DJ-1/PfpI domain-containing protein: nanobody interface notes

Target, DJ-1/PfpI domain-containing protein: MRAVFVIAKQNFRDEELFHSKEELEKKGIQTKIASTIKGPCLGSKGETAEAELSLEEINSDEFDAIVFVGGSGSSVFFNNKTALSLARTFFEEKKVVGAICIAPSILANAWLLKGKKVTSFPSEESNLKEKGAKYTGKPVESDGKIITANGPGAARDFGKKIVELLA
Starting binder, a nanobody (VHH): QVQLQESGGGLVQAGGSLRLSCAASGRSLSKDAMGWFRQAPGKEREFVAAIVGSEGITNYADSVKGRFTISRDNAKNTVYLQMNSLKPEDTAVYYCAAQIVRSGGRGDRYWGQGTQVTVSS

Folding the sequences together gives this model.
């Protein structure tokens, strides 16, 4: 099983990447990191990560899950055509699509959340509802192969749920 | 092995300025991350600012944006923190940190011994 994490170049939320990624890796899931361009990324808490792929280099055939990481910097993806298209492609291929913190708005803007139970960071509640989602506000929420979580405190449970969906 | 040496801490009046320096040895860090964390008494260590990669991507904690500036001199393997408009709440031990950028996970992180910054009212 293989997963790709999508993070911003700046201000990705460190725990949302590293804690969820660690839970996947504990279960033998291979992970890669992608961003708008390849190279070093810097989290809002000062951790670093290397983006091994640009968004355009993500081939859905190589992955079983795509996971959008939050942090204030992830708003660069809200209207990014490639990011929205990737979310749709993974969903249409019946793969796991995850988003944490503010990143569920990426899925909302891709129109994947109509009728789906979801959560997010509170700032995104109105956007998700406007796009037809059933907002629960729980720390972690899943509906079919879509999984969402509300922030860094939920990162480990979010990762564990992704592992469960990939099993 | 990376070794980090901070300098430039001290006592300063509110509204004043200080410049911290951190010299690294053991390897060139020009493609890696260098930065600053701080710890006030009774509080957890918190991120202040960092600079990463050869392009010099920077990030700042919200509490210091607009007042602090991080820079790096790769020829000297040294990172600087210019601290302007200092406030009493900036009082802390400031730690230089380095992190090796690596694919597939977190690189090794190194810490200096810290330098005290005290801002009096």
């Amino acid at each position: 099983m293989r997963a790709v994490f999508v993070i911003a170049k700046q201000n990705f939320r460190d725990e949302e990447l590293f804690h969820s990624k660690e839970e996947l890796e504990k279960k033998g899931i291979q992970t890669k990191i992608a961003s708008t361009i390849k190279g070093p990324c810097l989290g809002s808490k000062g951790e670093t990560a290397e983006a091994e792929l640009s968004l355009e280099e993500i081939n859905s055939d190589e992955f079983d899950a795509i996971v959008f990481v939050g942090g204030s910097g992830s708003s660069v993806f809200f209207n990014n055509k490639t990011a929205l298209s990737l979310a749709r492609t993974f969903f249409e291929e019946k793969k796991v699509v995850g988003a944490i913190c503010i990143a569920p708005s990426i899925l909302a803007n891709a129109w994947l959340l109509k009728g789906k139970k979801v959560t997010s960071f509170p700032s995104e509640e109105s956007n998700l509802k406007e796009k037809g989602a059933k907002y629960t506000g729980k720390p972690v929420e899943s509906d079919g192969k879509i999984i969402t979580a509300n922030g860094p405190g939920a990162a480990r449970d979010f990762g564990k749920k992704i592992v469960e969906l990939l099993a | 092995q990376v070794q980090l040496q901070e300098s430039g801490g001290g006592l300063v009046q509110a509204g004043g300025s200080l410049r911290l320096s951190c010299a690294a040895s053991g390897r060139s860090l020009s493609k890696d991350a260098m930065g600053w964390f701080r710890q006030a008494p009774g509080k957890e260590r918190e991120f202040v600012a960092a600079i990463v990669g050869s392009e010099g991507i920077t990030n700042y904690a919200d509490s210091v944006k607009g007042r602090f500036t991080i820079s790096r001199d790769n020829a000297k393997n040294t990172v600087y923190l210019q601290m302007n408009s200092l406030k009493p709440e900036d009082t802390a031990v400031y730690y230089c940190a380095a992190q090796i950028v690596r694919s597939g996970g977190r690189g090794d992180r190194y810490w200096g011994q810290g330098t005290q910054v005290t801002v009096s009212s």

Both chains are numbered sequentially from their first residue. Structures and outcomes alike were computed, not measured: they are plausible predictions from a structural model, and nobody has verified them.

The site on the target centres on the strand residues from Pro40 to Glu50. Leu42 offers a greasy surface, Glu47 and Glu50 bring negative charge, and Thr48 lies between them. A helix carrying Phe18 and Lys21 borders the site on one side, and a loop with Gln10 and Asn11 on another. In the starting model, the binder's CDR2 covered Pro40, Leu42 and the Gln10 loop. Its CDR3 ran along Glu47, Thr48 and Glu50, with Arg106 and Arg109 both forming salt bridges to Glu47.

Trial 1. The swap was Ser103 to Ile, in CDR3. Ser103 had made a hydrogen bond to the target's Glu52. Following Ser103 to Ile, the binder–target complex showed improved predicted binding, and the variant became the template. Ile103 packed against Glu50 and Glu52 instead, and the binder's Val101 picked up a contact with Thr48. The likely reason is that a larger, nonpolar side chain covered more of this edge than serine could.

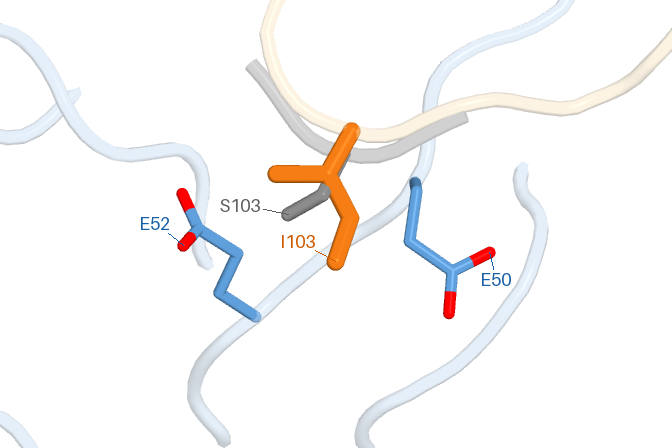
Close-up of Ser103 to Ile, old side chain in gray and new one in orange, with the target's Glu50 and Glu52 in blue. Only one of the repeated predictions is pictured each time, with dashes for its possible hydrogen bonds; the description keeps to bonds found in a majority of the models.

Trial 2. Two swaps were made together: Ser30 to Arg in CDR1 and Val101 to Pro in CDR3. Ser30 had no steady contact with the target, while Val101 packed on Pro40, Thr48 and Glu50. Set against the template, the double variant was predicted to be far inferior in binding, so the template stayed. Arg30 found no partner on the target, and Pro101 kept only a marginal touch on Glu50. Ile103 also lost its packing on Glu50. The lost CDR3 packing probably mattered, though the pair does not separate the two swaps.

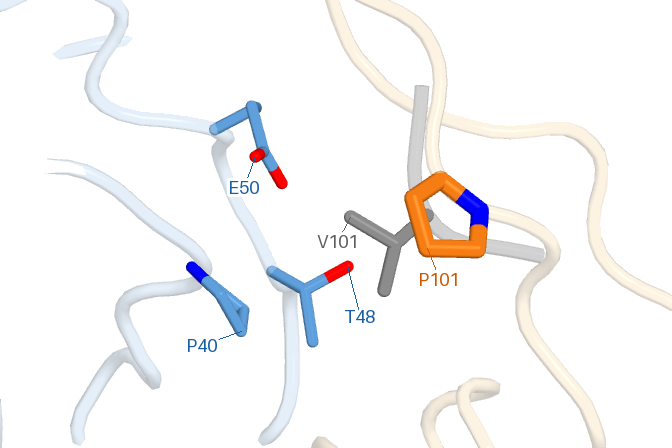
Close-up of Val101 to Pro, with the target's Pro40, Thr48 and Glu50.

Trial 3. Next came Gln99 to Thr, in CDR3. The Gln99 side chain had hydrogen-bonded to Glu47 and Thr48 of the target, and to the backbone of Thr48. Let's talk about what this swap did: it was predicted to hurt binding to the target, and the template was kept. Thr99 only grazed Thr48, and Val101 lost its own contact there. Threonine is shorter than glutamine, which may be why those hydrogen bonds were not replaced.

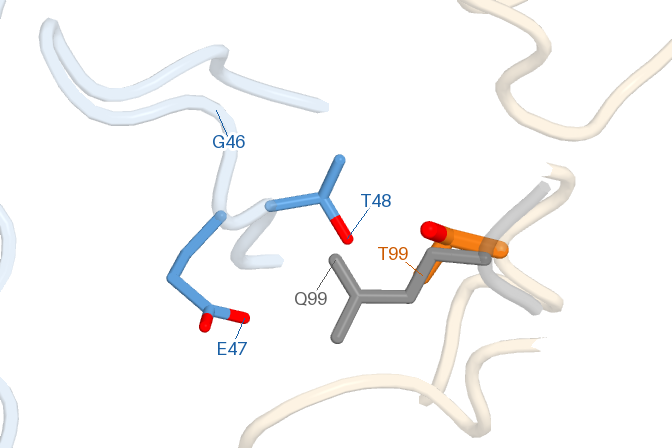
Close-up of Gln99 to Thr, with the target's Gly46, Glu47 and Thr48.

Trial 4. Three CDR3 swaps were combined: Val101 to Thr, Arg106 to Trp and Arg109 to Tyr. Val101 packed on Pro40, Thr48 and Glu50; Arg106 packed on Phe18 and paired with Glu47; Arg109 also paired with Glu47 and hydrogen-bonded to the backbone of Gly46. The sequence containing all three was predicted to bind the target much more loosely, and the template did not change. The model could not place this variant reliably, so there are no new contacts to read. Removing both positive charges facing Glu47 is a plausible cause, but the swaps were not tested apart.

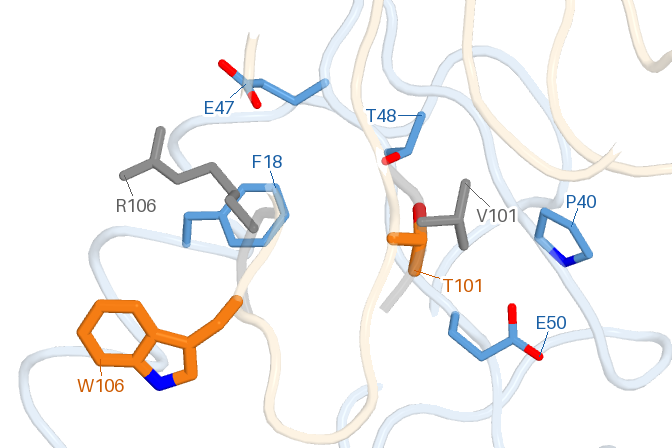
Arg106 to Trp and Val101 to Thr laid onto the earlier design's pose, with the target's Phe18, Pro40, Glu47, Thr48 and Glu50.

Trial 5. This trial joined Lys31 to Arg in CDR1, Val52 to Leu in CDR2 and Gln99 to Thr in CDR3. Lys31 had no steady contact, Val52 packed on Pro40 and Leu42, and Gln99 held its hydrogen bonds to Glu47 and Thr48. Following the three swaps, the complex showed improved predicted binding, and this variant became the template. Arg31 formed a salt bridge with Glu50, Leu52 reached Cys41 as well as Pro40 and Leu42, and Thr99 packed on Thr48. Since Gln99 to Thr had hurt when made alone, the gain probably came from one or both of the other swaps.

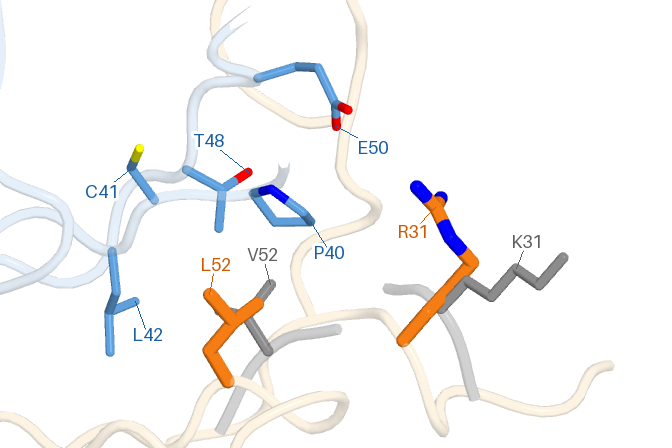
Close-up of Val52 to Leu and Lys31 to Arg, with the target's Pro40, Cys41, Leu42, Thr48 and Glu50.

Trial 6. Val101 to Pro was tried again, this time alone and on the new template, where Val101 still packed on Pro40, Thr48 and Glu50. Set against the template, the variant was predicted to be inferior in binding, and it was not carried forward. Pro101 stayed against Pro40 but lost Thr48 and Glu50. Asn59 lost its packing on Asn11, and Arg106 a salt bridge with Glu22. Proline's rigid ring may have suited this stretch of the loop less well than valine.

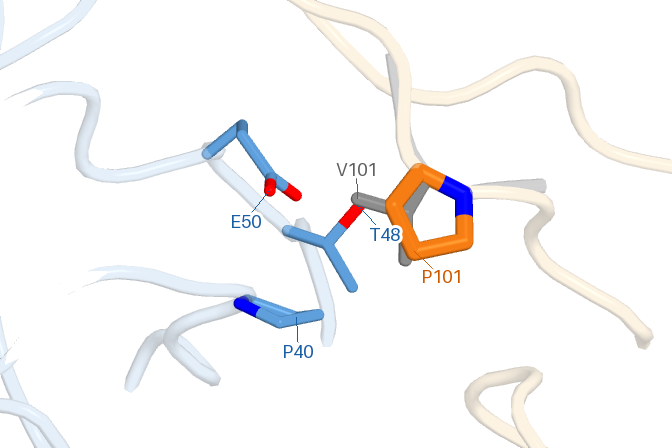
Close-up of Val101 to Pro, with the target's Pro40, Thr48 and Glu50.

Trial 7. Ile57 to Val and Thr58 to His in CDR2 were combined with Gly104 to Ile in CDR3. Ile57 packed on Gln10 and Leu42, the backbone of Thr58 hydrogen-bonded to Gln10, and the backbone of Gly104 to Lys21. Let's talk about the combination: it was predicted to hurt binding badly, and the template stayed. Val57 and His58 kept those contacts, but Ile104 lost the one to Lys21, and Ile103 came off Glu50. Adding a bulky side chain at 104 may have disturbed the loop, although the three swaps cannot be separated.

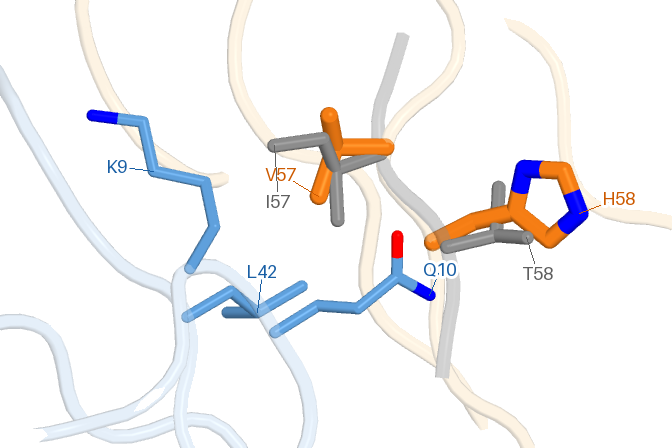
Close-up of Ile57 to Val and Thr58 to His, with the target's Lys9, Gln10 and Leu42.

Trial 8. Asn59 to Ser in CDR2 was paired with Arg109 to Thr in CDR3. Asn59 hydrogen-bonded to Gln10, Asn11 and the backbones of Leu42 and Gly43, and packed on Asn11 and Leu42. Arg109 held Glu47 and the backbone of Gly46. The sequence containing both swaps was predicted to bind the target more loosely, and the template was retained. Ser59 kept Asn11, Leu42 and the Gly43 backbone but lost the rest, while Thr109 had no steady contact. Threonine carries no charge to pair with Glu47, which may explain part of the loss.

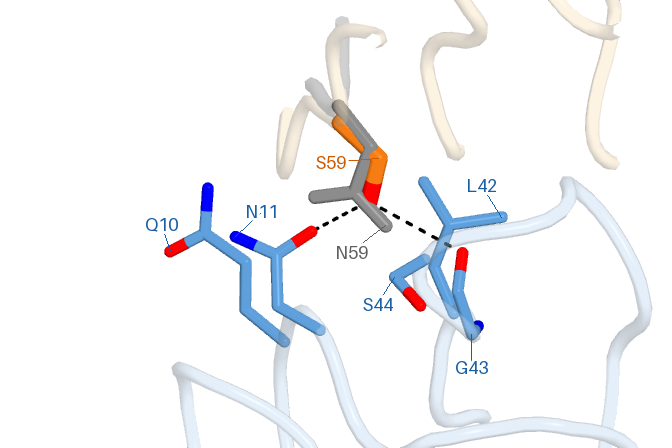
Close-up of Asn59 to Ser, with the target's Gln10, Asn11, Leu42, Gly43 and Ser44.

Trial 9. Leu52 to Phe, Arg106 to Gly and Gly107 to Ser were made together. Leu52 packed on Pro40, Cys41 and Leu42; Arg106 packed on Phe18 and formed salt bridges with Glu22 and Glu47; Gly107 lay only at the margin of Glu47 and Thr48. Following these swaps, the complex showed severely impaired predicted binding, and the template stood. The model gave no dependable placement for the variant. Glycine at 106 offers neither charge nor bulk, a likely contributor, but no swap was isolated.

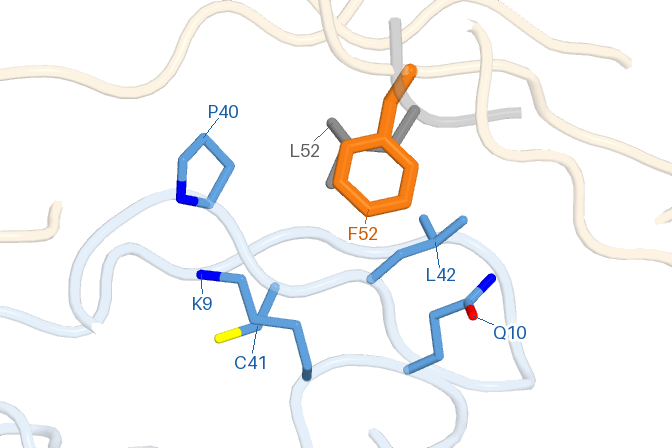
Close-up of Leu52 to Phe, with the target's Lys9, Gln10, Pro40, Cys41 and Leu42.

Trial 10. Ser28 to Asn was a single swap in CDR1, at a residue with no steady contact with the target. Set against the template, the variant's predicted binding was indistinguishable, and the template was left as it was. Asn28 made no steady contact either, and the only listed loss was Asn59 packing on Asn11. A position this far from the target would be expected to matter little.

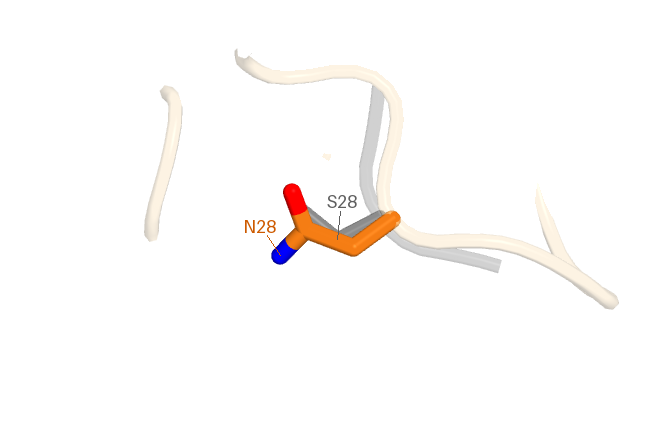
Close-up of Ser28 to Asn, with no target residue near enough to be drawn.

Trial 11. Arg106 to Trp and Arg109 to His altered both CDR3 arginines. Arg106 packed on Phe18 and paired with Glu22 and Glu47; Arg109 paired with Glu47 and held the backbone of Gly46. Let's talk about the pair: it was predicted to hurt binding to the target, and the template was not replaced. Trp106 packed on Phe18, His19 and Glu47 and hydrogen-bonded to Glu22, while His109 hydrogen-bonded to Glu47. The extra aromatic packing apparently did not make up for the lost salt bridges.

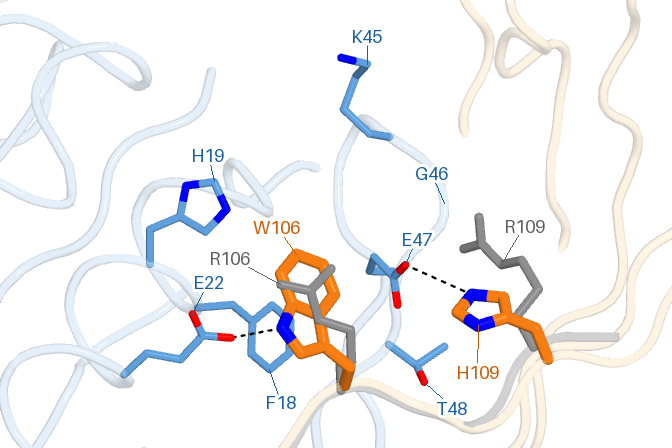
Close-up of Arg106 to Trp and Arg109 to His, with the target's Phe18, His19, Glu22, Lys45, Gly46, Glu47 and Thr48.

Trial 12. Ala33 to Lys was a single swap in CDR1. Ala33 sat lightly against Leu42 and Thr48. The sequence containing Lys33 was predicted to bind the target far more loosely, and it was dropped. No reliable pose came out of the model. A long, charged side chain was probably a poor fit in the small space beside greasy Leu42.

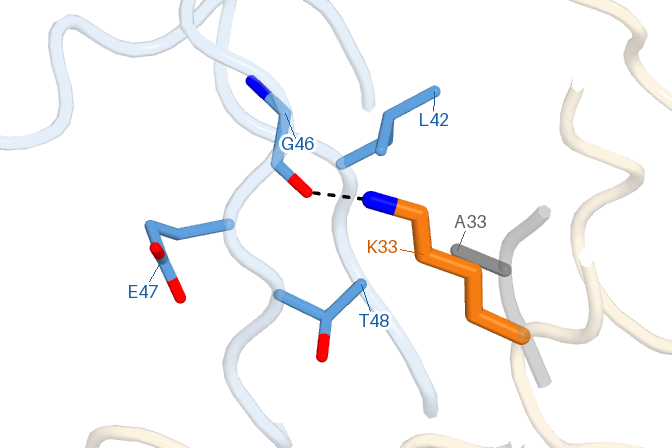
Close-up of Ala33 to Lys, with the target's Leu42, Gly46, Glu47 and Thr48.

Trial 13. Ile100 to Phe and Gly107 to Asn were combined in CDR3. Both old residues had only slight contact with the target, Ile100 at Thr48 and Gly107 at Glu47 and Thr48. Following the two swaps, the complex showed strongly impaired predicted binding, and the template remained. Asn107 gained hydrogen bonds to Thr48 and its backbone, but Phe100 touched nothing steadily. Thr99 lost Thr48, Val101 lost Pro40 and Arg106 lost Phe18. The added bulk may have shifted the loop, at a cost the new hydrogen bonds did not cover.

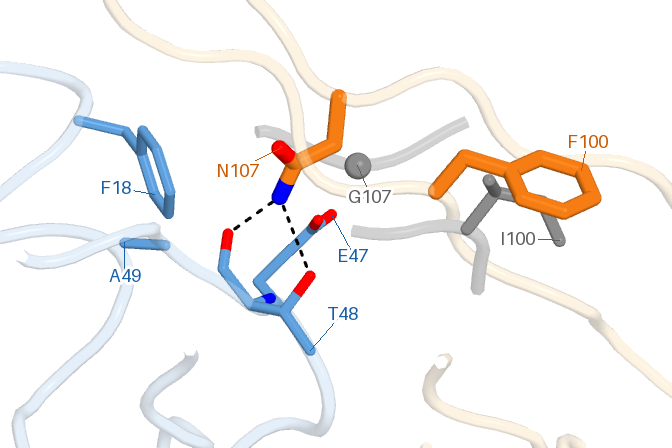
Close-up of Gly107 to Asn and Ile100 to Phe, with the target's Phe18, Glu47, Thr48 and Ala49.

Trial 14. Asn59 to His was tested alone. Asn59 had hydrogen-bonded to Gln10, Asn11 and the backbones of Leu42 and Gly43, and packed on Asn11 and Leu42. Set against the template, the variant was predicted to be far inferior in binding, and the template was kept. His59 held on to Asn11 but moved to Ser44 and its backbone, giving up Leu42. The backbone contact of Thr58 with Gln10 and the salt bridge from Arg106 to Glu47 also went. Histidine's larger ring probably could not sit where asparagine had.

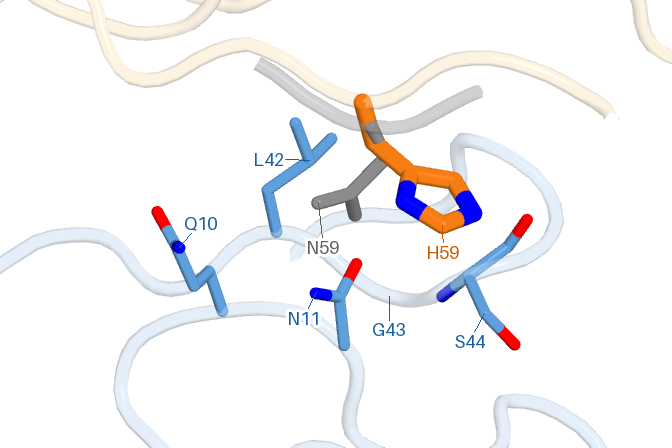
Close-up of Asn59 to His, with the target's Gln10, Asn11, Leu42, Gly43 and Ser44.

Trial 15. Ser54 to Ile and Thr58 to Ile were paired in CDR2. Ser54 had no steady contact, and Thr58 hydrogen-bonded to Gln10 through its backbone. Let's talk about the pair: it was predicted to help binding to the target, and the variant became the template. Ile54 still touched nothing steadily, and Ile58 kept the same backbone hydrogen bond. The contacts therefore do not explain the gain, nor which swap supplied it.

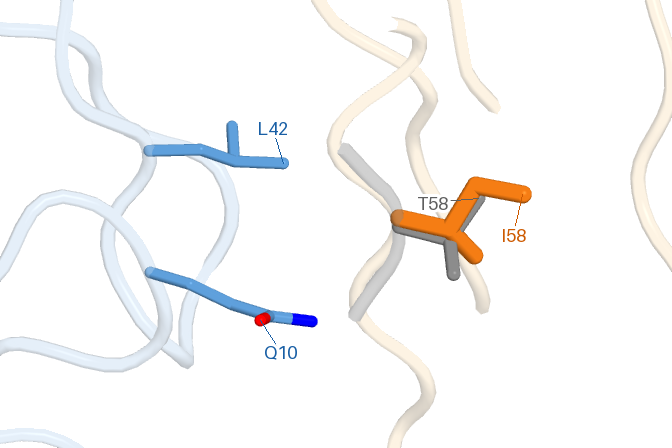
Close-up of Thr58 to Ile, with the target's Gln10 and Leu42.

Trial 16. Ala50 to Tyr, Gly104 to Lys and Arg106 to Tyr were made together. Ala50 packed on Leu42, the backbone of Gly104 hydrogen-bonded to Lys21, and Arg106 packed on Phe18 and paired with Glu47. The sequence containing the three swaps was predicted to bind the target much more loosely, and the template held. The model again failed to settle on a pose. Tyrosine at 106 has no positive charge for Glu47, one possible cause among three untested ones.

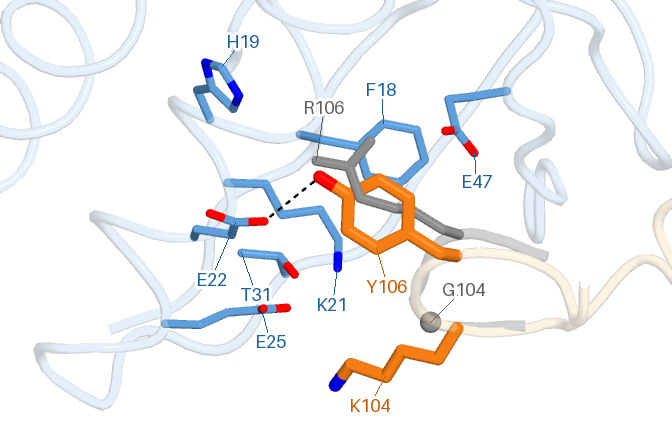
Close-up of Arg106 to Tyr and Gly104 to Lys, with the target's Phe18, His19, Lys21, Glu22, Glu25, Thr31 and Glu47.

Trial 17. Ile103 to Ala, Gly107 to Asn and Arg109 to Lys were combined in CDR3. Ile103 packed on Glu50 and Glu52, Gly107 had a faint contact with Thr48, and Arg109 held Glu47 and the backbone of Gly46. Following these swaps, the complex showed greatly impaired predicted binding, and the template was unchanged. Lys109 kept the salt bridge but not Gly46, Asn107 hydrogen-bonded to Thr48, and Ala103 scarcely met Glu50. Thr99, Gly104 and Arg106 each lost a contact. Alanine's smaller side chain may account for some of this, but the swaps came together.

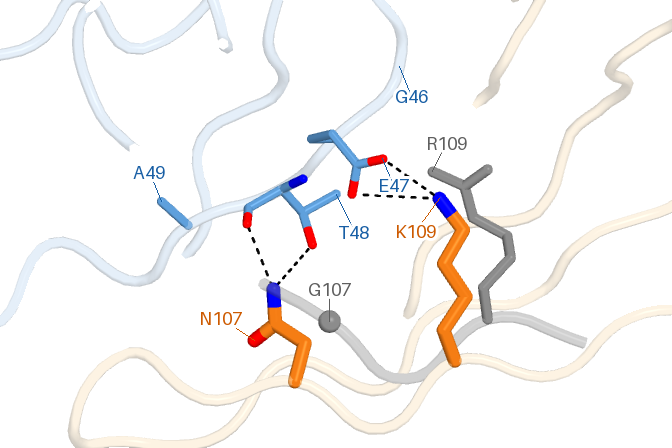
Close-up of Arg109 to Lys and Gly107 to Asn, with the target's Gly46, Glu47, Thr48 and Ala49.

The overall best was the trial 15 design, predicted to bind far better than the starting one. It carried Lys31 to Arg, Val52 to Leu, Ser54 to Ile, Thr58 to Ile, Gln99 to Thr and Ser103 to Ile. The model placed its interface with confidence, though the salt bridge from Arg31 to Glu50 was no longer among the steady contacts.

Final binder: QVQLQESGGGLVQAGGSLRLSCAASGRSLSRDAMGWFRQAPGKEREFVAAILGIEGIINYADSVKGRFTISRDNAKNTVYLQMNSLKPEDTAVYYCAATIVRIGGRGDRYWGQGTQVTVSS

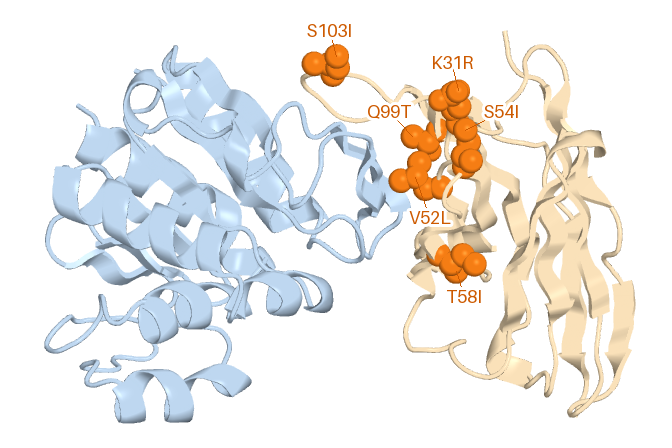
The whole final complex, target in pale blue and binder in pale orange, with the side chains that differ from the start as orange spheres.

What this target wants from a binder

The predictions favor a nonpolar CDR2 over Pro40, Cys41 and Leu42, with a mid-sized aliphatic residue such as leucine at 52. Next to it, position 33 should stay small: lysine there was ruinous by itself. Small is also the safer choice at 50, though tyrosine was tried there only in company. Asn59 suits the polar rim around Asn11 and Gly43. Histidine alone cost a great deal, and serine appeared only in a weaker pair.

Glu47 calls for positive charge, supplied by Arg106 and Arg109. Every variant that replaced either one was predicted to be worse, but always alongside other swaps, so their separate worth is unknown. Lysine at 109 kept the charge and still sat in a failing combination.

Along Thr48 and Glu50, valine at 101 is favored over proline, which lost ground even alone. Isoleucine at 103 beat serine in a direct test. Threonine at 99 hurt alone yet was tolerated beside Leu52 and Arg31, so its value seems to depend on its surroundings. Glycine is the cautious choice at 104 and 107, since every replacement fell within a losing combination. New hydrogen bonds from Asn107 did not rescue either design that had them.

Isoleucine at 54 and 58 is worth keeping as a pair, for reasons the contacts do not show. Position 28 looks free to vary, at least to asparagine. Above all, the predictions advise against adding bulk or removing charge in CDR3 merely to gain one new contact.